# Mutating a minibinder against holo-[acyl-carrier-protein] synthase

The target is holo-[acyl-carrier-protein] synthase from Streptomycetaceae.

Target sequence: MTRPQPTAAGGGDGSGQGGSGGVGIRTGTDIVPTSRVNSLVRESGERFLETLLTAGEIEDCTTDRGISLDAVAARLAAKEAVFKTLHAPRSSLPWLSIEVRRTSGGWPEVELHGVARTLALEAGVAELSVSISHDGGFAIAVAVAAVRQ

Starting binder sequence: FNVDKLGLPPELGARVEALFNEISDDALERYENPTPEDIEHAKAVLRQHFTVDELKEIGDAMNYIVIDDFDKEVVRFLAQMVLIILDVIKAAQ

The predicted pose of the binder on its target:
């Protein structure tokens, strides 16, 4: 594939809009050690996860051998990453209102409910996407928000 | 435990602080491993003093500390409070 040449066109459509009706980009990232999730479950019981995860999310984290702590850590990281894109410094992270479900294709999708949806509207967030991965005892999430300015 | 660390709106934070003092002088120790009687008492007090939406906000703030903080005594206390809050919320539905 040939590398595109820089054009001299300067793009009048891109340069004519100072802060324009375009879309801003925000990102949020977080990392959660699986050992932290293990400690929470060991000390407070598996029911404690209901304070952090919806029933659907718990179902998505559950395997034939029980709940996957890696999958749980990934959802916690995803919720924190998403919350960072909302720029809500006077609000608590609404754990159950930021829902990260597994699609039939296997990738995560974010759904905002209640107070999380309100925060997103107030922040001008038009779309949210999240990606998760886990390896070596850590889960990482990256959230990307499209924000109207 | 410093209620200011929860980052709640000032009016809500003040009500939470007053409630911790009303429940017990030794709430941290008592609710680290609460008896069933302790749990029912805390549920009654929370139900009387907070709306469901306020309880969700308090529980969310406590959970942020539970996931992030290193102080095991505080974490155990807050985790128990969050479980009690969840029960009150579920009962109100």
């Amino acid at each position: 594939m040939t590398r595109p040449q820089p054009t001299a066109a300067g793009g009048g459509d891109g340069s004519g809009q100072g802060g324009s009706g375009g879309v801003g980009i925000r990102t949020g990232t977080d990392i959660v050690p699986t050992s932290r999730v293990n400690s929470l479950v060991r000390e407070s019981g598996e029911r404690f996860l209901e304070t952090l995860l919806t029933a659907g999310e718990i179902e998505d984290c559950t395997t034939d051998r029980g709940i996957s702590l890696d999958a749980v850590a990934a959802r916690l990281a995803a919720k924190e990453a998403v919350f960072k894109t909302l720029h809500a410094p006077r609000s608590s992270l609404p754990w159950l209102s930021i829902e990260v479900r597994r699609t039939s294709g296997g990738w995560p999708e974010v759904e905002l409910h209640g107070v999380a949806r309100t925060l997103a509207l107030e922040a001008g967030v038009a779309e949210l996407s999240v990606s998760i991965s886990h390896d070596g005892g850590f889960a990482i999430a990256v959230a990307v928000a499209a924000v109207r300015q | 435990f410093n209620v200011d660390k929860l980052g709640l709106p000032p009016e809500l934070g003040a009500r939470v602080e007053a409630l911790f003092n009303e429940i017990s002088d030794d709430a941290l120790e008592r609710y680290e491993n609460p008896t069933p009687e302790d749990i029912e008492h805390a549920k009654a007090v929370l139900r009387q003093h907070f709306t469901v939406d306020e309880l969700k906000e308090i529980g969310d703030a406590m959970n942020y500390i539970v996931i992030d903080d290193f102080d095991k005594e505080v974490v155990r206390f807050l985790a128990q409070m969050v479980l009690i809050i969840l029960d009150v919320i579920k009962a109100a539905q």

Nothing here is measured: all structures and outcomes are computed predictions.

1. The first mutant is D60F+K72R. In the starting binder, D60 on helix 4 rests against the target's L93, P94 and W95, with a backbone hydrogen bond to W95, while K72 on helix 5 forms a salt bridge with target E43. Were the binder to take on both mutations, the predicted result would be a large loss of binding. The mutant cannot be placed reliably on the target. Phenylalanine may be too bulky at position 60, but neither mutation is tested alone.

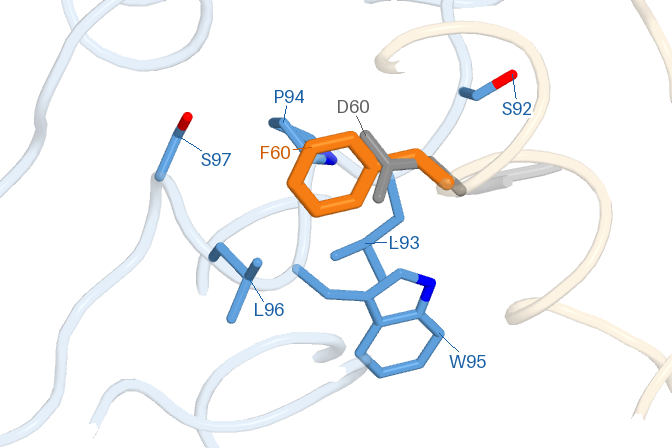
D60F overlaid on the starting pose near target L93, P94 and W95, with the old side chain in gray, the new one in orange and target residues in blue. Here and below, any dashes link polar atoms that lie close in one sampled model; the text goes by what most predictions agree on, which may be fewer bonds.

2. I67E+R76W changes binder I67, which sits against target L52 and W95 and has a backbone hydrogen bond to R36, and binder R76, which grazes target E43. This mutant likely binds far more loosely than the parent sequence (the best design so far), and no dependable bound structure emerges. A charge among hydrophobic side chains is a plausible cause, though the new tryptophan could also contribute.

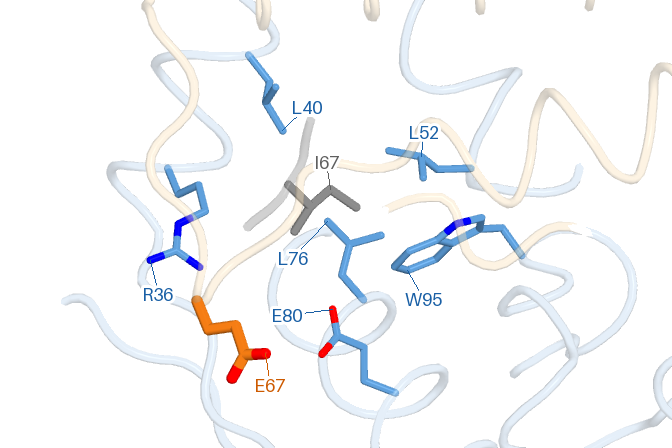
I67E overlaid on the starting pose, with target R36, L52 and W95.

3. D68H replaces a helix 4 aspartate that has no consistent contact with the target. The predicted effect on binding is strongly favorable. The histidine hydrogen-bonds to target E80, so the gain probably comes from offering that acidic residue a donor in place of another negative charge. D68H joins the parent sequence.

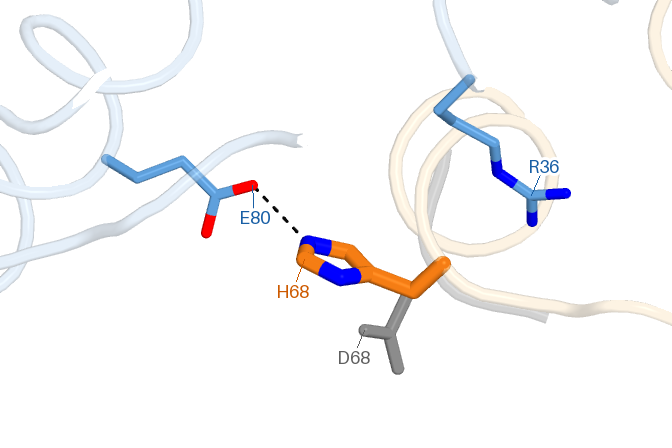
D68H beside target R36 and E80.

4. D60N alters the binder aspartate that lies against target L93, P94 and W95. Predicted binding holds, and the parent sequence stays as it is. Asparagine keeps the same contacts, including the backbone hydrogen bond to W95, which suggests that shape matters more than charge here.

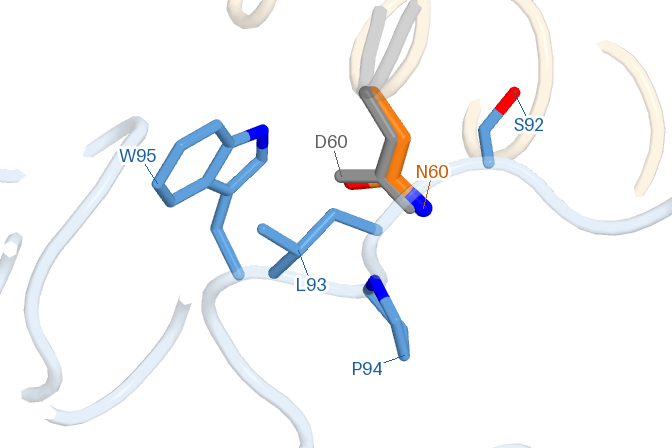
D60N with target S92, L93, P94 and W95.

5. N63E changes a helix 4 asparagine that hydrogen-bonds to the backbone and side chain of target T51 and nestles against L52 and W95. This variant is predicted to be a much weaker binder than the parent sequence. Glutamate still bonds to the T51 side chain but loses the backbone bond. The likely reason is that an amide can donate a hydrogen bond to a backbone carbonyl, and a carboxylate cannot.

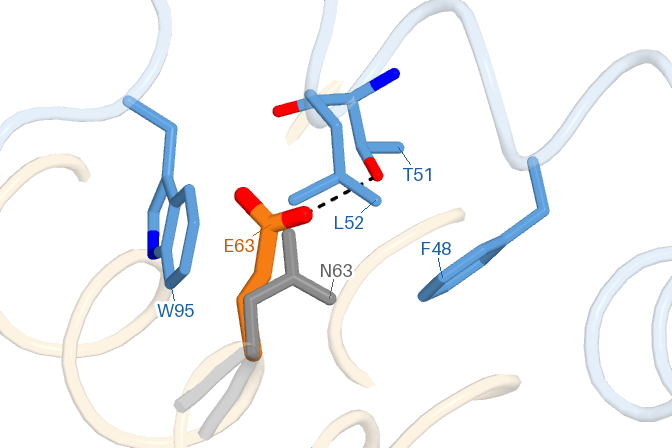
N63E among target F48, T51, L52 and W95.

6. A14E sits on binder helix 1, where the alanine makes no lasting contact with the target. Were the binder to adopt it, the expected result would be essentially no change in binding. The glutamate finds no partner on the target either, and the mutation is not kept.

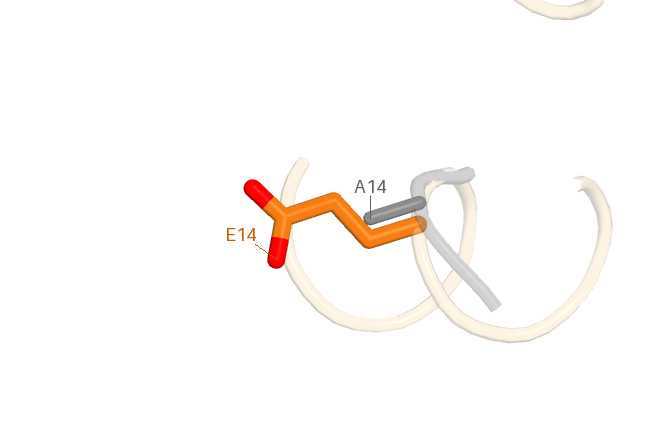
A14E, with no target residue near enough to draw.

7. V66F enlarges a helix 4 valine that touches target F48 and makes a backbone hydrogen bond to R36. The mutant is computed to bind more loosely than the parent sequence. The ring reaches target L40 as well as F48, and binder F70 now meets target S39 and L40, but position 66 loses its bond to R36. The extra bulk may shift the end of the helix at a cost the added contacts do not repay.

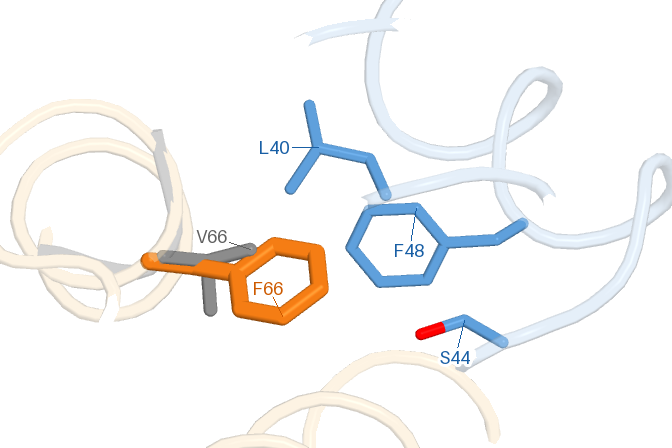
V66F with target L40, S44 and F48.

8. H68R+L86H changes the binder histidine bonded to target E80 and a helix 5 leucine that leans on target E50 and T51. The predicted effect on binding is neutral, so the pair is set aside. R68 forms a salt bridge with E80, H86 keeps the leucine's neighbors, and binder K90 no longer sits near the like charge of target R47. Each replacement may do its predecessor's job, or their effects may cancel.

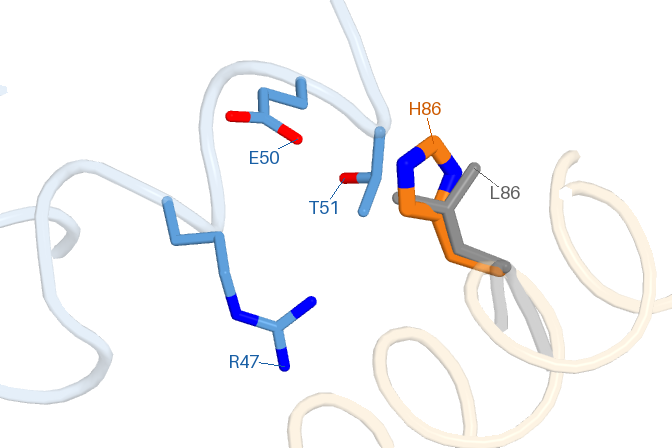
L86H with target R47, E50 and T51.

9. A61L replaces a helix 4 alanine that only brushes target S92. Predicted binding worsens. Leucine makes fuller contact with S92, but a large hydrophobic side chain is probably a poor match for this polar loop residue.

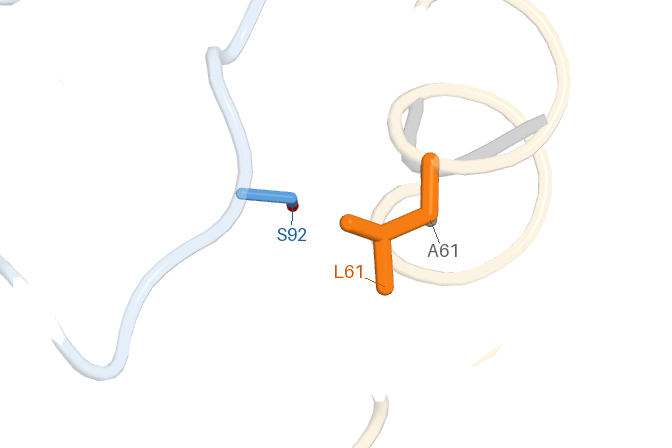
A61L next to target S92.

10. L86P puts proline in place of the binder leucine that contacts target E50 and T51. The variant is predicted to be a weaker binder than the parent sequence. Proline only skims T51, and the salt bridges from binder R76 to target E43 and binder K90 to target E50 disappear, although K90 also parts from target R47. Proline lacks the backbone NH that a helix relies on, so it may distort helix 5.

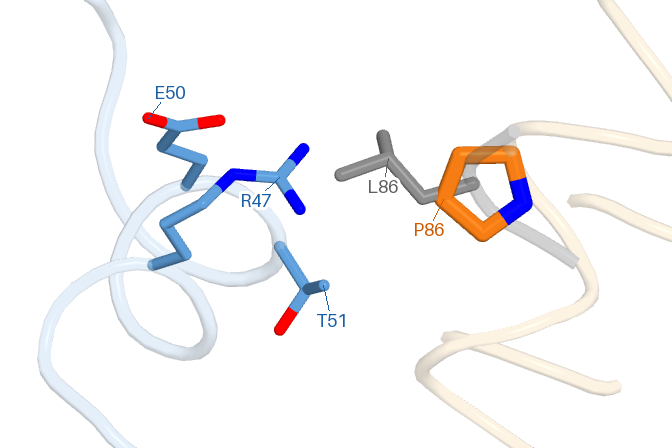
L86P with target R47, E50 and T51.

11. E57Q removes the charge from a helix 4 glutamate in marginal contact with target S92. Making this swap would leave predicted binding about where it is. Glutamine touches S92 just as lightly, so the charge seems to matter little, and the parent sequence keeps E57.

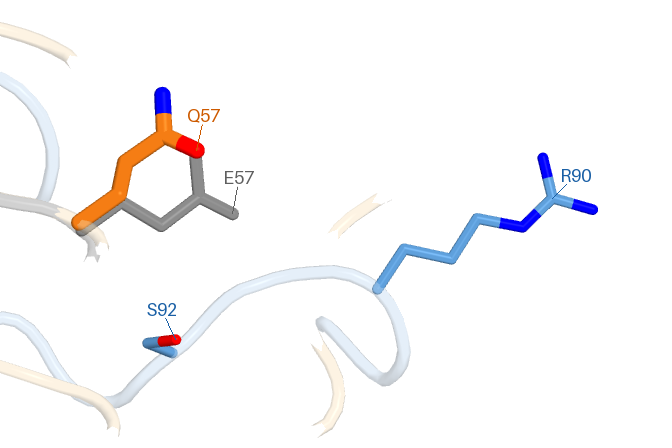
E57Q near target R90 and S92.

12. D69S+L86H changes a binder loop aspartate with a backbone hydrogen bond to target R36, along with the leucine beside target E50 and T51. The mutant is predicted to bind more tightly than the parent sequence, and both mutations carry forward. The new residues keep the old contacts, and binder K90 is no longer close to target R47. That separation also occurs in mutant 8 without a gain, so the contacts do not clearly explain the result, and neither mutation can take sole credit.

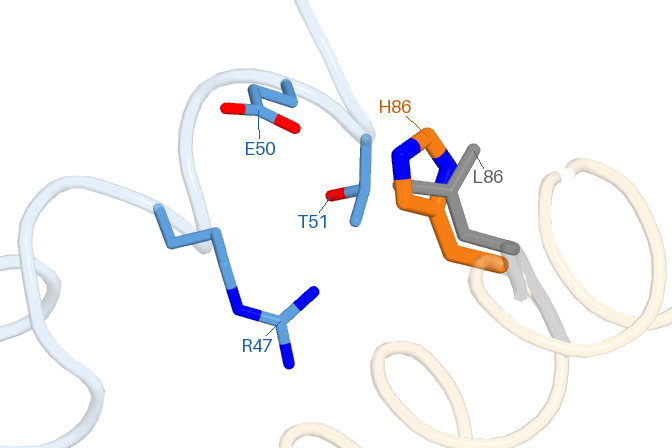
L86H alongside target R47, E50 and T51.

13. L19F changes a helix 1 leucine with no stable contact with the target. Its computed effect on binding is favorable, and it enters the parent sequence. The phenylalanine does not engage the target either, so the contacts offer no explanation. Better packing within the binder is one possibility.

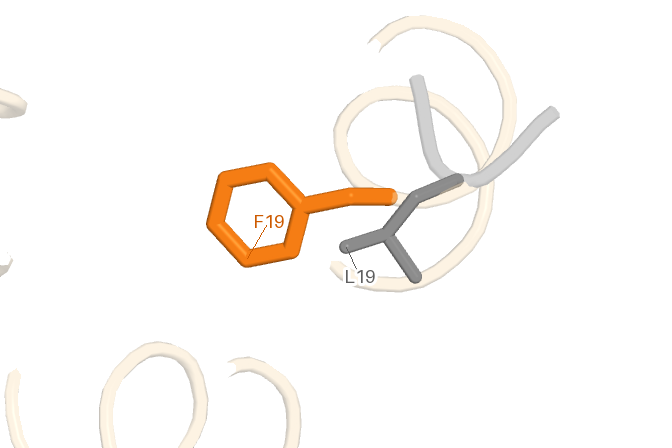
L19F, with no target residue close enough to show.

14. A61E+L83F changes the binder alanine that grazes target S92 and a helix 5 leucine lying against target R47 and F48. Predicted binding with this pair worsens. E61 hydrogen-bonds to target S91 and S92, and F83 keeps the leucine's partners. However, binder D60 loses touch with target P94, binder H86 with target E50, and binder V66 loses its bond to target R36. Either larger side chain could be nudging the binder out of position.

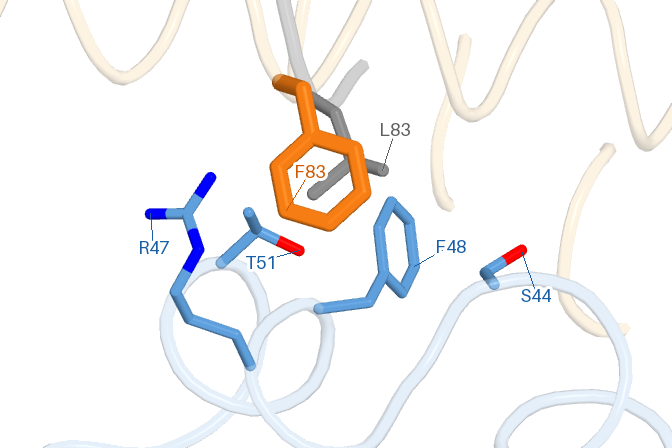
L83F with target S44, R47, F48 and T51.

15. A79K lengthens a helix 5 alanine that touches target F48. In predicted binding, this variant is about the same as the parent sequence, and it is not kept. Lysine retains F48 and adds contact with target L40, a salt bridge to E43 and a hydrogen bond to S44. Meanwhile, binder R76 loses its own bridge to E43, and binder V66 lets go of target R36 and L40, so gains and losses seem to balance.

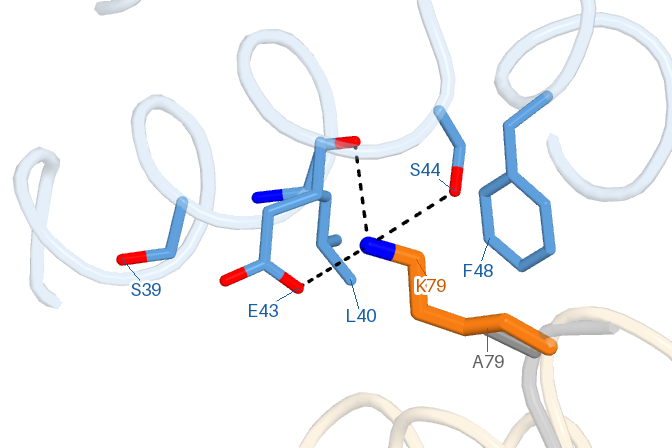
A79K with target L40, E43, S44 and F48.

16. N63F puts an aromatic ring in place of the binder asparagine that hydrogen-bonds to target T51. Were the binder to take it on, the predicted result would be a large loss of binding. The ring contacts target F48, L52 and W95, but the bonds to T51 vanish and binder I67 loses target L52. As with N63E, giving up the bond to the T51 backbone appears costly.

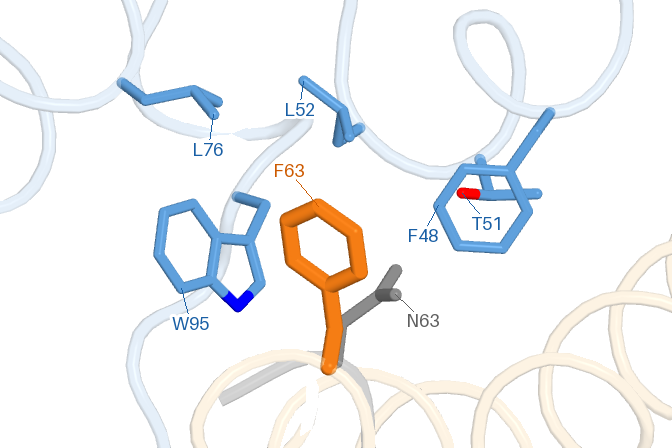
N63F among target F48, T51, L52 and W95.

17. L28Q makes a helix 2 leucine polar, at a site with no persistent target contact. The mutant is expected to bind on par with the parent sequence, which keeps L28. Glutamine also stays out of the interface, probably explaining the lack of effect.

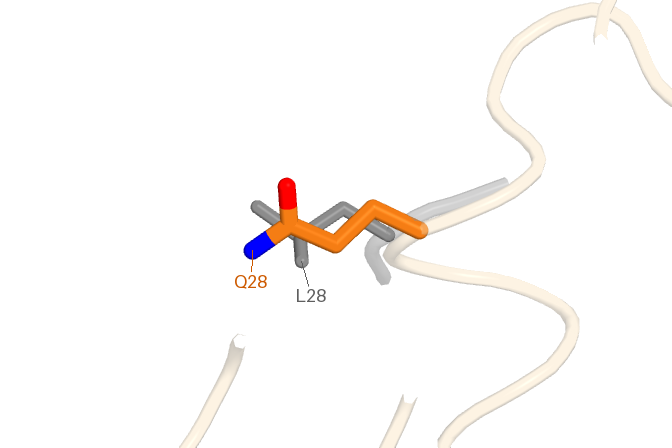
L28Q, with no target residue within drawing range.

18. A79I places a branched hydrophobic side chain where the binder's alanine meets target F48. The predicted effect on binding is neutral, and alanine stays. Isoleucine touches target L40, S44 and F48, and binder N63 gains contact with F48, but binder V66 again loses target R36 and L40. As with lysine, a larger residue here seems to trade one set of contacts for another.

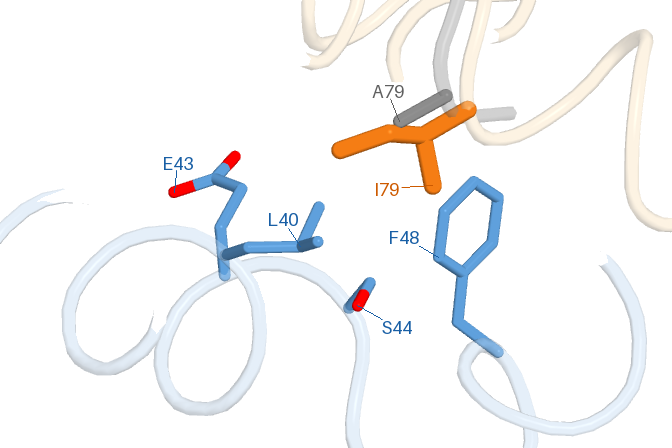
A79I with target L40, E43, S44 and F48.

The best design overall is mutant 13, which carries L19F+D68H+D69S+L86H. It is predicted to bind far better than the starting binder, and its interface is modelled with confidence.

Final binder sequence: FNVDKLGLPPELGARVEAFFNEISDDALERYENPTPEDIEHAKAVLRQHFTVDELKEIGDAMNYIVIHSFDKEVVRFLAQMVLIIHDVIKAAQ

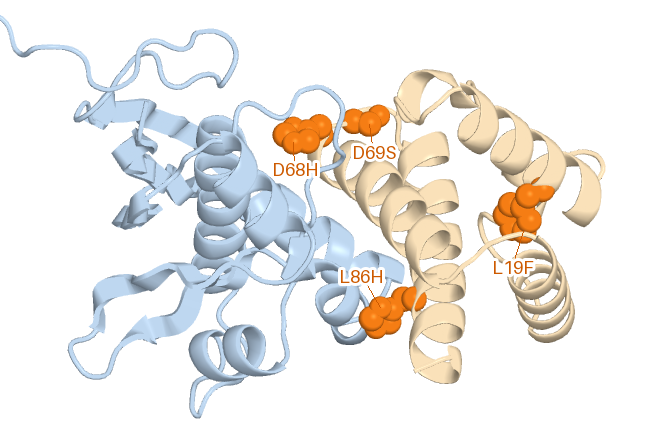
The final complex, with the target in pale blue, the binder in pale orange and the side chains that differ from the start as orange spheres.

The predictions favor a binder that covers the target's hydrophobic L40, F48, L52 and W95 with helices 4 and 5. Binder Y64, V66, I67, A79, V82 and L83 supply much of that surface, with valine preferred over phenylalanine at 66. Among them, position 63 favors asparagine, whose amide can bond to both the backbone and the side chain of target T51. Position 60 accepts aspartate or asparagine against target L93, P94 and W95.

Around this patch, the predictions favor polar partners. The clearest gain comes from a hydrogen bond donor such as histidine at binder position 68, facing target E80. Binder V66, I67 and S69 make backbone hydrogen bonds to target R36, while binder R76, D87 and K90 form salt bridges with target E43, R47 and E50, respectively. Serine at 69 together with histidine at 86 also helps, as does phenylalanine at 19, for reasons the contacts leave open.

The predictions argue against glutamate or phenylalanine at 63, aspartate at 68, leucine at 61 and proline at 86. D60F+K72R, I67E+R76W and A61E+L83F are disfavored too, though only as pairs. Extra contacts alone are a poor guide: larger side chains at 61, 66 and 79 all touch more of the target without improving predicted binding.